Reshaping a nanobody against holo-[acyl-carrier-protein] synthase

The target is holo-[acyl-carrier-protein] synthase from Actinomycetota: MQVVTGIDVVEVERFRTVLLRTPTLAERVFTEAERDSAKGRPAQLAGRFAVKEAALKALGVGIGAVPLRELEVVSDPSGAPRLELGPGARALADRRGWSSVSCSISHERSVAVAVVVALVV

The starting nanobody, numbered sequentially along its chain: QVKLQESGGGLVQPGGSLRLSCASSVPNLAFYALGWYRQAPGKQRELVAGISIIFRTAYADSVKGRFTISRDDAKNTVFLQMNSLTTEDTAVYYCNAKDVTERPVGEYWGQGTQVTVSS

Co-folded model of the target and the binder:
Amino acid sequence: MQVVTGIDVVEVERFRTVLLRTPTLAERVFTEAERDSAKGRPAQLAGRFAVKEAALKALGVGIGAVPLRELEVVSDPSGAPRLELGPGARALADRRGWSSVSCSISHERSVAVAVVVALVV
Amino acid sequence: QVKLQESGGGLVQPGGSLRLSCASSVPNLAFYALGWYRQAPGKQRELVAGISIIFRTAYADSVKGRFTISRDDAKNTVFLQMNSLTTEDTAVYYCNAKDVTERPVGEYWGQGTQVTVSS
């Protein structure tokens, strides 16, 4: 049994600026559920984006291996973030031997940080 | 169909500078991760610099501090500023664009522009 990890840091103001310049980008990157739960707040969306990037690192793949919407961040009943994988992402994770995955997000004024940890059997 | 066209290559002396541009025909470059690659004769193509959809940049160790990638999404253009050039920088430089929001991810290359650093 092995553990794989990915970590990513997103500057919130840079992320907010990108979304303002390209209003439709959020629809291309985030699911409706992700956008609804974030209520359009840039810091919340930045945290979810950081999870997606951390997930790609944990999978050991580069940008473009799976669509970003397939790396969905949902909230569990406690409010903690959970990573849900769409079909292509699930297939890749299965090929990598992932048996479970967890994530965490933290914010400090100007940045969002995310970690993804997966157990590999 | 996405078309990428590089410009700005040429002959330059060691220590000199060049600025490469890559014009795109896509309706919205903002959905693309962008990069510059290079290939010297007899070598494999290698990543030089990349810039993500959130403007995060990455550089090959050999060019850090000398090269700067940037993007102007309103003009559908990506740039590579190359300073302090050496003969080891001689190569054909290629623009690359990946639509990271689609399934399957679309990947596109330019035709390349020659950069020659010589005394």

All structures and binding outcomes here are computed, and none has been tested by experiment.

Q: Is a binder carrying Ala33Phe, Val100Trp and Glu102Tyr likely to gain or lose affinity?

A: It is likely to lose affinity, so the starting nanobody remains our working design. Ala33 in CDR1 grazes the target's Ile63. In CDR3, Val100 rests on the target's Ile63 and Leu68, and Glu102 forms a salt bridge with its Arg28. The aromatic replacements may crowd the site, but the mutant has no reliable modeled pose to confirm that.

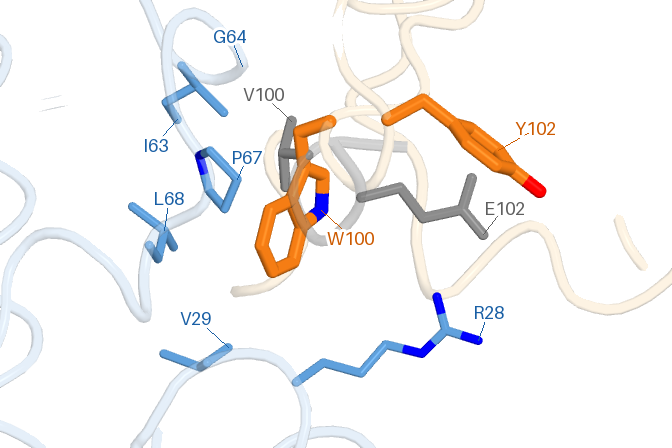
Val100Trp and Glu102Tyr near the target's Arg28, Ile63 and Leu68, with old side chains gray, new ones orange and target residues blue. The close-ups each come from a single predicted structure, whose polar contacts are dashed; the text follows the consensus of the predictions, so the two can differ.

Q: If built, would a mutant with Ile53Arg and Arg103Gln beat the working design?

A: Probably not; it is predicted to fall far short. Ile53 in CDR2 lies against the target's Phe49, while Arg103 in CDR3 touches the target's Pro67 and pairs with its Glu70. Placing a charge against a hydrophobic ring could be costly, as could losing the salt bridge. With no dependable pose, neither swap can be singled out.

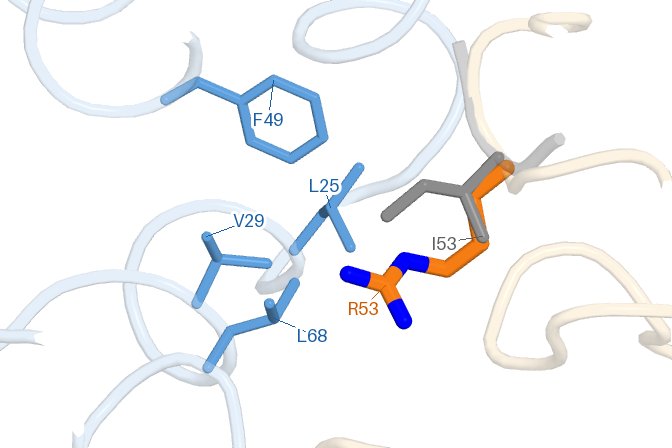
Ile53Arg near the target's Leu25, Phe49 and Leu68.

Q: Is the mutant with Ala30Pro and Val100Ile worse at binding?

A: Yes, it is predicted to be worse. Proline in CDR1 keeps alanine's contact with the target's Thr22. Ile100 still reaches the target's Ile63 but loses Leu68, so the larger side chain may fit less well, though proline could also be responsible.

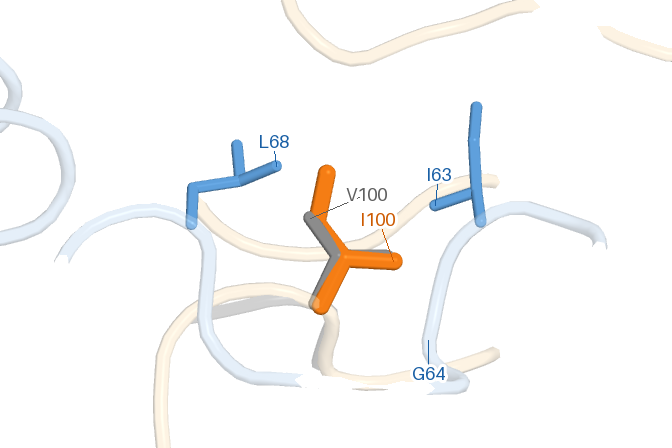
Val100Ile near the target's Ile63, Gly64 and Leu68.

Q: Does Phe31Trp reduce affinity for the target?

A: No, predicted affinity stays about level, and the swap is not kept. Phe31 in CDR1 lies across the target's Thr22, Leu25 and Arg28. Tryptophan gives up Thr22 but holds the helical Leu25 and Arg28, which suggests that either aromatic can cover this patch.

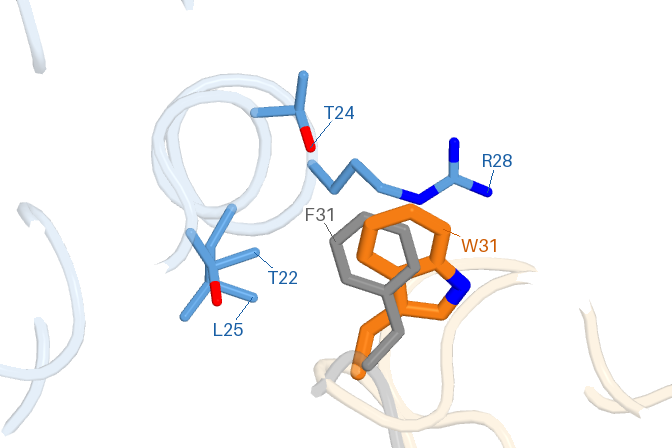
Phe31Trp beside the target's Thr22, Leu25 and Arg28.

Q: Should we expect Phe55Tyr to gain or lose affinity?

A: Likely neither; affinity probably holds, and phenylalanine stays. Both rings sit against the target's helical Val18 from CDR2, and the added hydroxyl finds no partner.

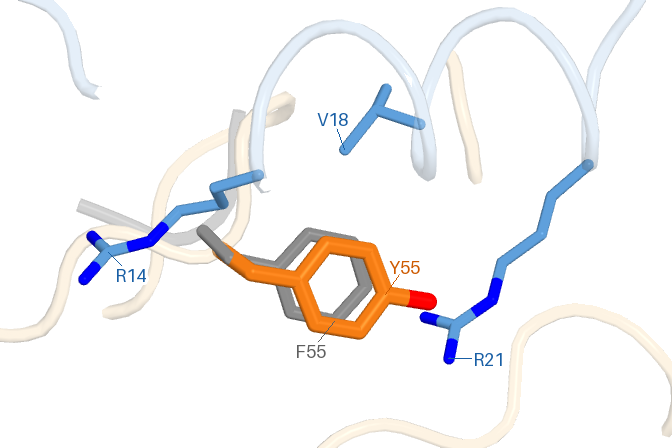
Phe55Tyr near the target's Arg14, Val18 and Arg21.

Q: Would Ala58Glu, once made, outdo the working design?

A: Most likely yes, by a large predicted margin, and it becomes the working design. Ala58 in CDR2 has no lasting contact, whereas glutamate reaches the target's loop residue Ile63, lying against it and hydrogen bonding to its backbone.

The binder's Ala33 and Ser52 also settle against that isoleucine as Val100 leaves it, and the binder's Ile54 gains a backbone hydrogen bond to the target's Arg14. The benefit may therefore come partly from reseating the whole interface.

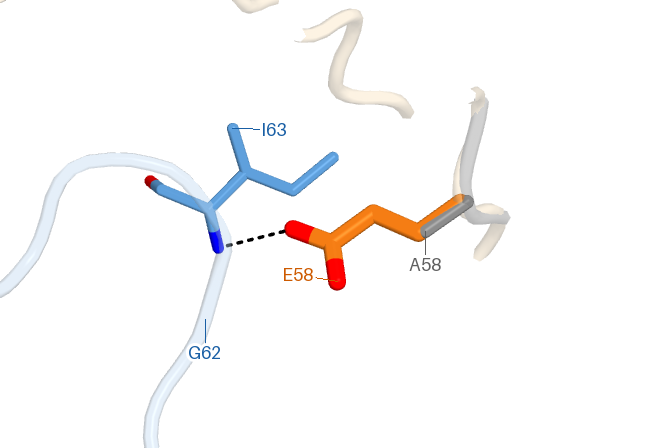
Ala58Glu beside the target's Gly62 and Ile63, with the old binder laid onto the new pose.

Q: Does Val105Tyr make a worse binder than this working design?

A: Yes, a far worse one by prediction. Val105 in CDR3 now nestles against the target's loop residues Val66 and Pro67. Tyrosine makes no persistent contact, and the binder's Arg103 stops lying against the target's Glu70. The ring is plausibly the wrong shape for this spot.

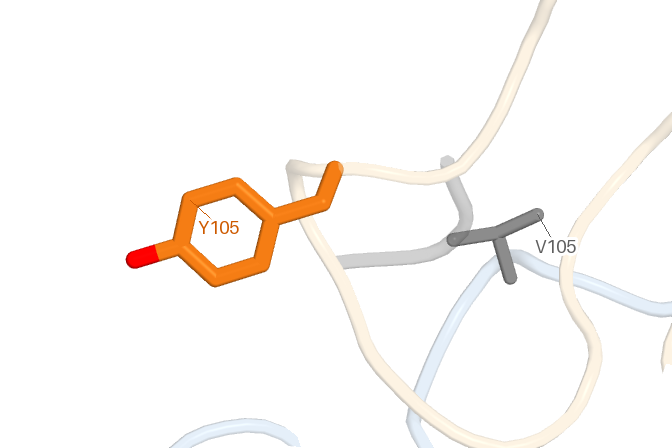
Val105Tyr, with the old binder laid onto the new pose and no target residue near enough to draw.

Q: Do Ala30His, Phe31Leu and Val105Ala together lower affinity?

A: Yes, the predicted drop is large. His30 still touches the target's Thr22, but Leu31 loses that residue and Leu25, keeping only Arg28. Ala105 trades the target's Val66 and Pro67 for Gly64. Shrinking these hydrophobic side chains probably leaves both patches poorly covered, although the swaps cannot be weighed separately.

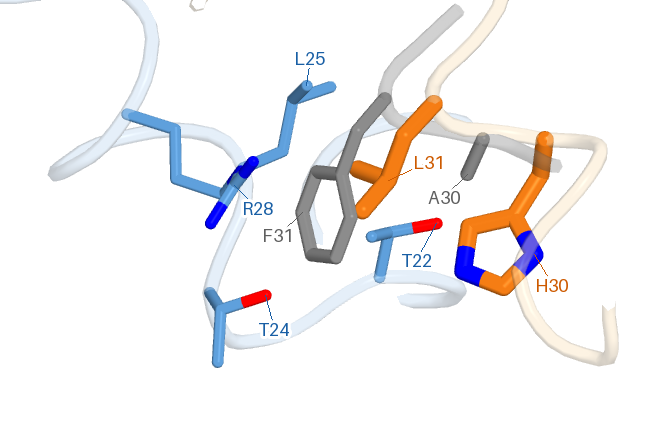
Phe31Leu and Ala30His near the target's Thr22, Leu25 and Arg28.

Q: Is affinity likely to rise or fall with Ile51Arg, Phe55Lys and Glu58Ser?

A: It is likely to fall steeply. Among these CDR2 swaps, Arg51 loses isoleucine's faint touch on the target's Ile63, and Ser58 loses glutamate's hold on the same residue. Lys55 still meets the target's Val18 but brings a positive charge close to its Arg21. Repulsion and a looser grip on the loop could both contribute.

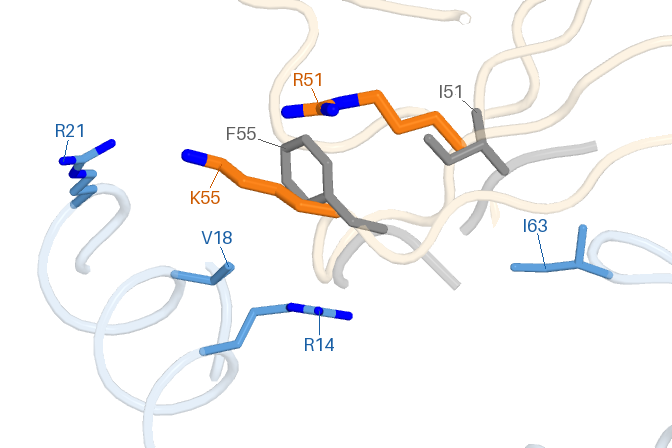
Phe55Lys and Ile51Arg with the target's Val18, Arg21 and Ile63.

Q: If we made Ala30Asn, Ile53Thr and Arg56Glu together, would the mutant beat the working design?

A: Probably not; they are predicted to be about even, so nothing is kept. Asn30 adds a hydrogen bond to the target's Thr22, while Thr53 largely gives up isoleucine's contact with the target's Leu25 and Phe49.

In CDR2, Arg56 pairs with the target's Asp8, whereas Glu56 faces like charges at the target's Asp8 and Glu53. The binder's Asp99 also loses its salt bridge to the target's Arg28. These contacts alone do not explain the tie.

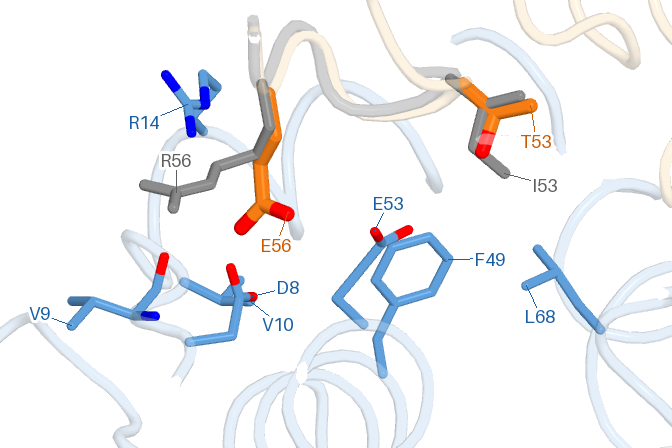
Arg56Glu and Ile53Thr near the target's Asp8, Phe49 and Glu53.

Q: Is Thr101Tyr worse at binding than the working design?

A: Yes, it is expected to be much worse. Thr101 in CDR3 both touches and hydrogen bonds to the target's Arg28. Tyrosine spreads over the target's Leu25, Arg28 and Val29 but forfeits that bond, and the binder's Ile54 and Glu58 lose their hydrogen bonds too. The added bulk may push the binder out of position.

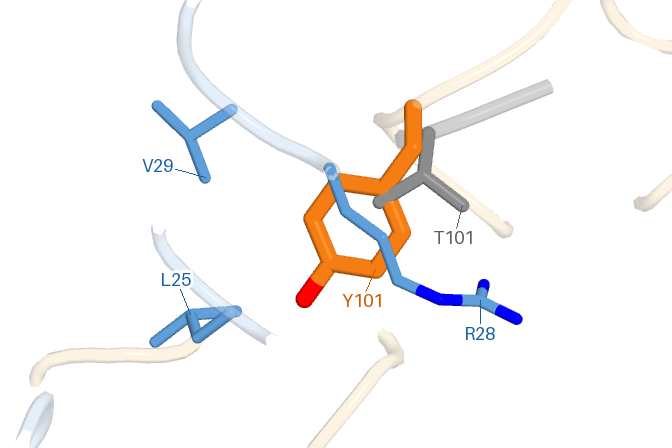
Thr101Tyr against the target's Leu25, Arg28 and Val29.

Q: Does Val105His weaken binding?

A: Yes, sharply, according to the prediction. Histidine fails to keep valine's contacts with the target's Val66 and Pro67, and the binder's Ser52 and Glu58 let go of the target's Ile63. As with tyrosine, a ring seems unable to replace a branched aliphatic side chain here.

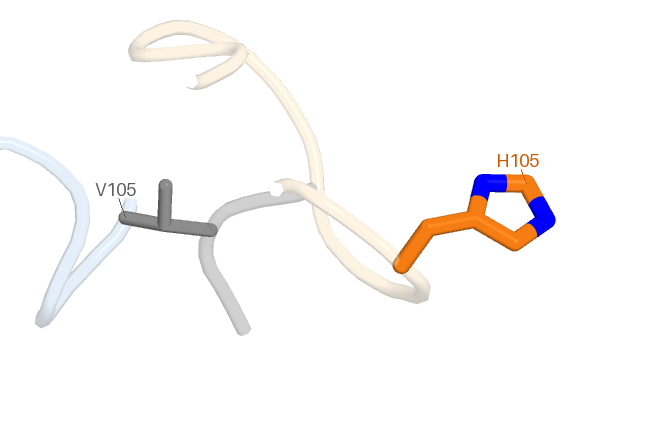
Val105His, with the old binder laid onto the new pose and no target residue within drawing range.

Q: Will Phe31Pro, Ile54Lys and Glu58Leu likely add affinity or cost it?

A: They will likely cost a great deal, and no trustworthy pose emerges. The swaps remove the binder's ring beside the target's Leu25 and Arg28, and its hydrogen bond to the target's Ile63. They also put a charge where Ile54 in CDR2 nestles among the target's hydrophobic Val10, Phe15 and Phe49. Any of these could be damaging.

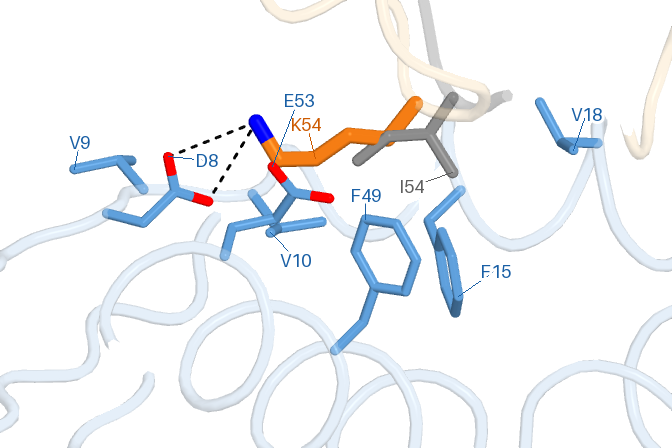
Ile54Lys near the target's Val10, Phe15 and Phe49.

Q: Would a mutant built with Ile51Val, Thr101Leu and Glu102Asp surpass the working design?

A: Probably not; it is predicted to trail far behind. Val51 slips away from the target's Ile63. Asp102 gains a salt bridge to the target's Arg28, where Glu102 now only brushes its Pro67. Leu101 touches the target's Arg28 and Val29 without threonine's hydrogen bond, and the binder's Ile54 loses its backbone bond. The echo of Thr101Tyr makes leucine a suspect, though it is not isolated.

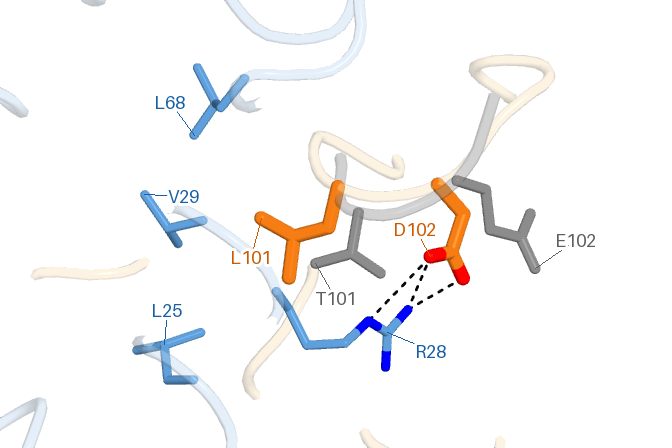
Thr101Leu and Glu102Asp near the target's Arg28 and Val29.

Q: Is Thr101Arg a poorer binder than the working design?

A: Yes, it is predicted to be far poorer, and its pose is uncertain. Threonine's hydrogen bond to the target's Arg28 gives way to a long side chain with the same charge as that arginine. Repulsion may matter, but the simplest reading of every swap here is that the position favors something small and polar.

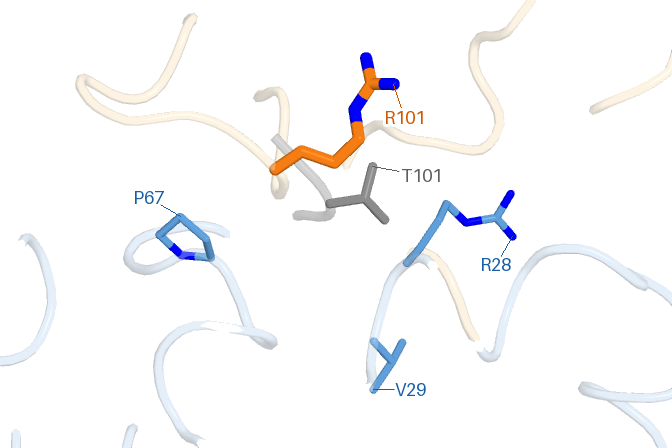
Thr101Arg near the target's Arg28, Val29 and Pro67.

Q: Do Ser52Asn, Arg103Ile and Val105Ile reduce affinity?

A: No, they raise predicted affinity, and all three enter the working design. Asn52 in CDR2 keeps serine's contact with the target's Ile63. Ile103 gives up the salt bridge to the target's Glu70 but lies along its Pro67, Arg69 and Glu70, while Ile105 retains the target's Val66 and Pro67.

The binder's Ile54 also reaches the target's Val18, and its Thr101 gains a backbone hydrogen bond to the target's Arg69. A better hydrophobic fit around the proline is plausible, but the credit belongs to the set.

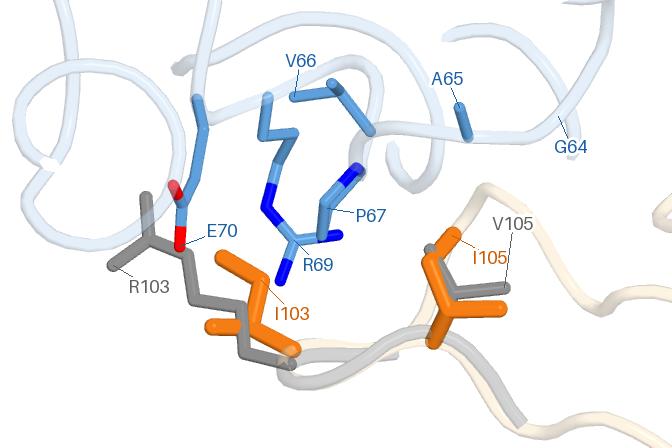
Arg103Ile and Val105Ile along the target's Val66, Pro67, Arg69 and Glu70.

Q: Are Arg56Ser and Asp99Asn likely to gain or lose affinity?

A: They are likely to gain it, and both are carried forward. Arg56 bonds to the target's Asp8 and Val9 backbone, but sits near the positive charges of the target's Arg14 and the binder's own Lys57. Serine instead hydrogen bonds to that Arg14.

In CDR3, Asn99 only skims the target's Arg28, where aspartate forms a salt bridge, and the binder's Asn52 now reaches the target's Phe49. Relief of repulsion may outweigh the lost salt bridges, though neither swap is tested alone.

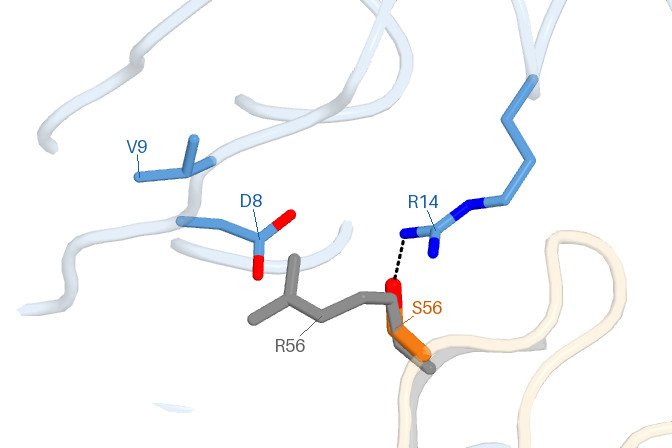
Arg56Ser near the target's Asp8, Val9 and Arg14.

Q: If built, would the reversion Glu58Ala beat the working design?

A: Probably not; the two are predicted to be about even, and glutamate stays. Alanine loses the hydrogen bond to the target's Ile63 and scarcely touches it, and the binder's Asn52 loses that residue too. The contacts do not explain why this costs so little; perhaps the later swaps make glutamate less necessary.

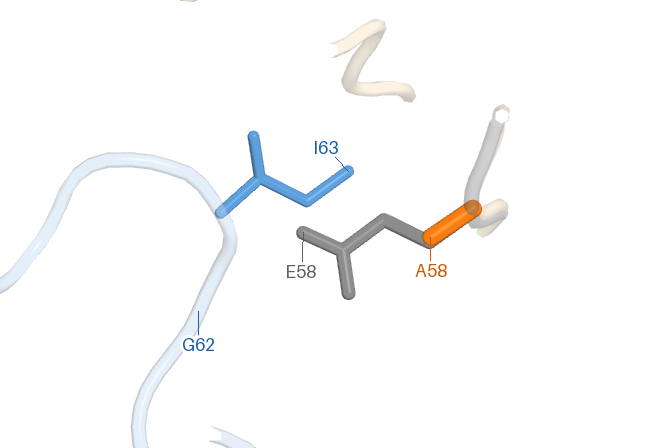
Glu58Ala beside the target's Gly62 and Ile63.

The best design overall carries Ser52Asn, Arg56Ser, Ala58Glu, Asp99Asn, Arg103Ile and Val105Ile. It has a confidently modeled interface and is predicted to bind far better than the starting nanobody.

Its sequence is: QVKLQESGGGLVQPGGSLRLSCASSVPNLAFYALGWYRQAPGKQRELVAGINIIFSTEYADSVKGRFTISRDDAKNTVFLQMNSLTTEDTAVYYCNAKNVTEIPIGEYWGQGTQVTVSS

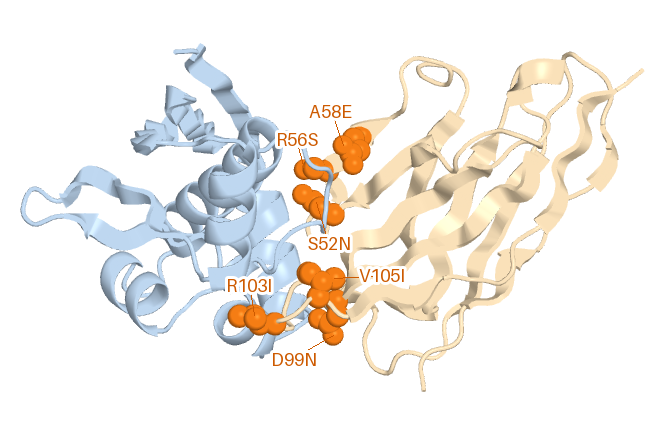
The final complex, with the target pale blue, the binder pale orange and side chains that differ from the start as orange spheres.

What does this target want from a binder? The predictions favor hydrophobic coverage supported by well-placed hydrogen bonds. In CDR2, the binder's Ile53, Ile54 and Phe55 cover the target's Val10, Phe15, Val18, Leu25 and Phe49, with tyrosine tolerated at 55. Binder position 31 appears to suit an aromatic against the target's Leu25 and Arg28, and position 101 a small polar threonine bonded to that arginine.

Along the target's loop from Ile63 to Pro67 and the helix that follows, the models favor branched aliphatic side chains: the binder's Val100, Ile103 and Ile105. Glutamate at binder position 58 holds the target's Ile63 and helps greatly at first, though it seems dispensable in the final design. Salt bridges from binder positions 56, 99 and 103 can be given up, with a neutral serine at 56 meeting the target's Arg14.

The predictions argue most clearly against bulky side chains at binder position 101 and rings at 105. Less certainly, since these swaps come only in groups, they discourage enlarging Val100, shrinking Phe31 or placing positive charges at binder positions 53 to 55.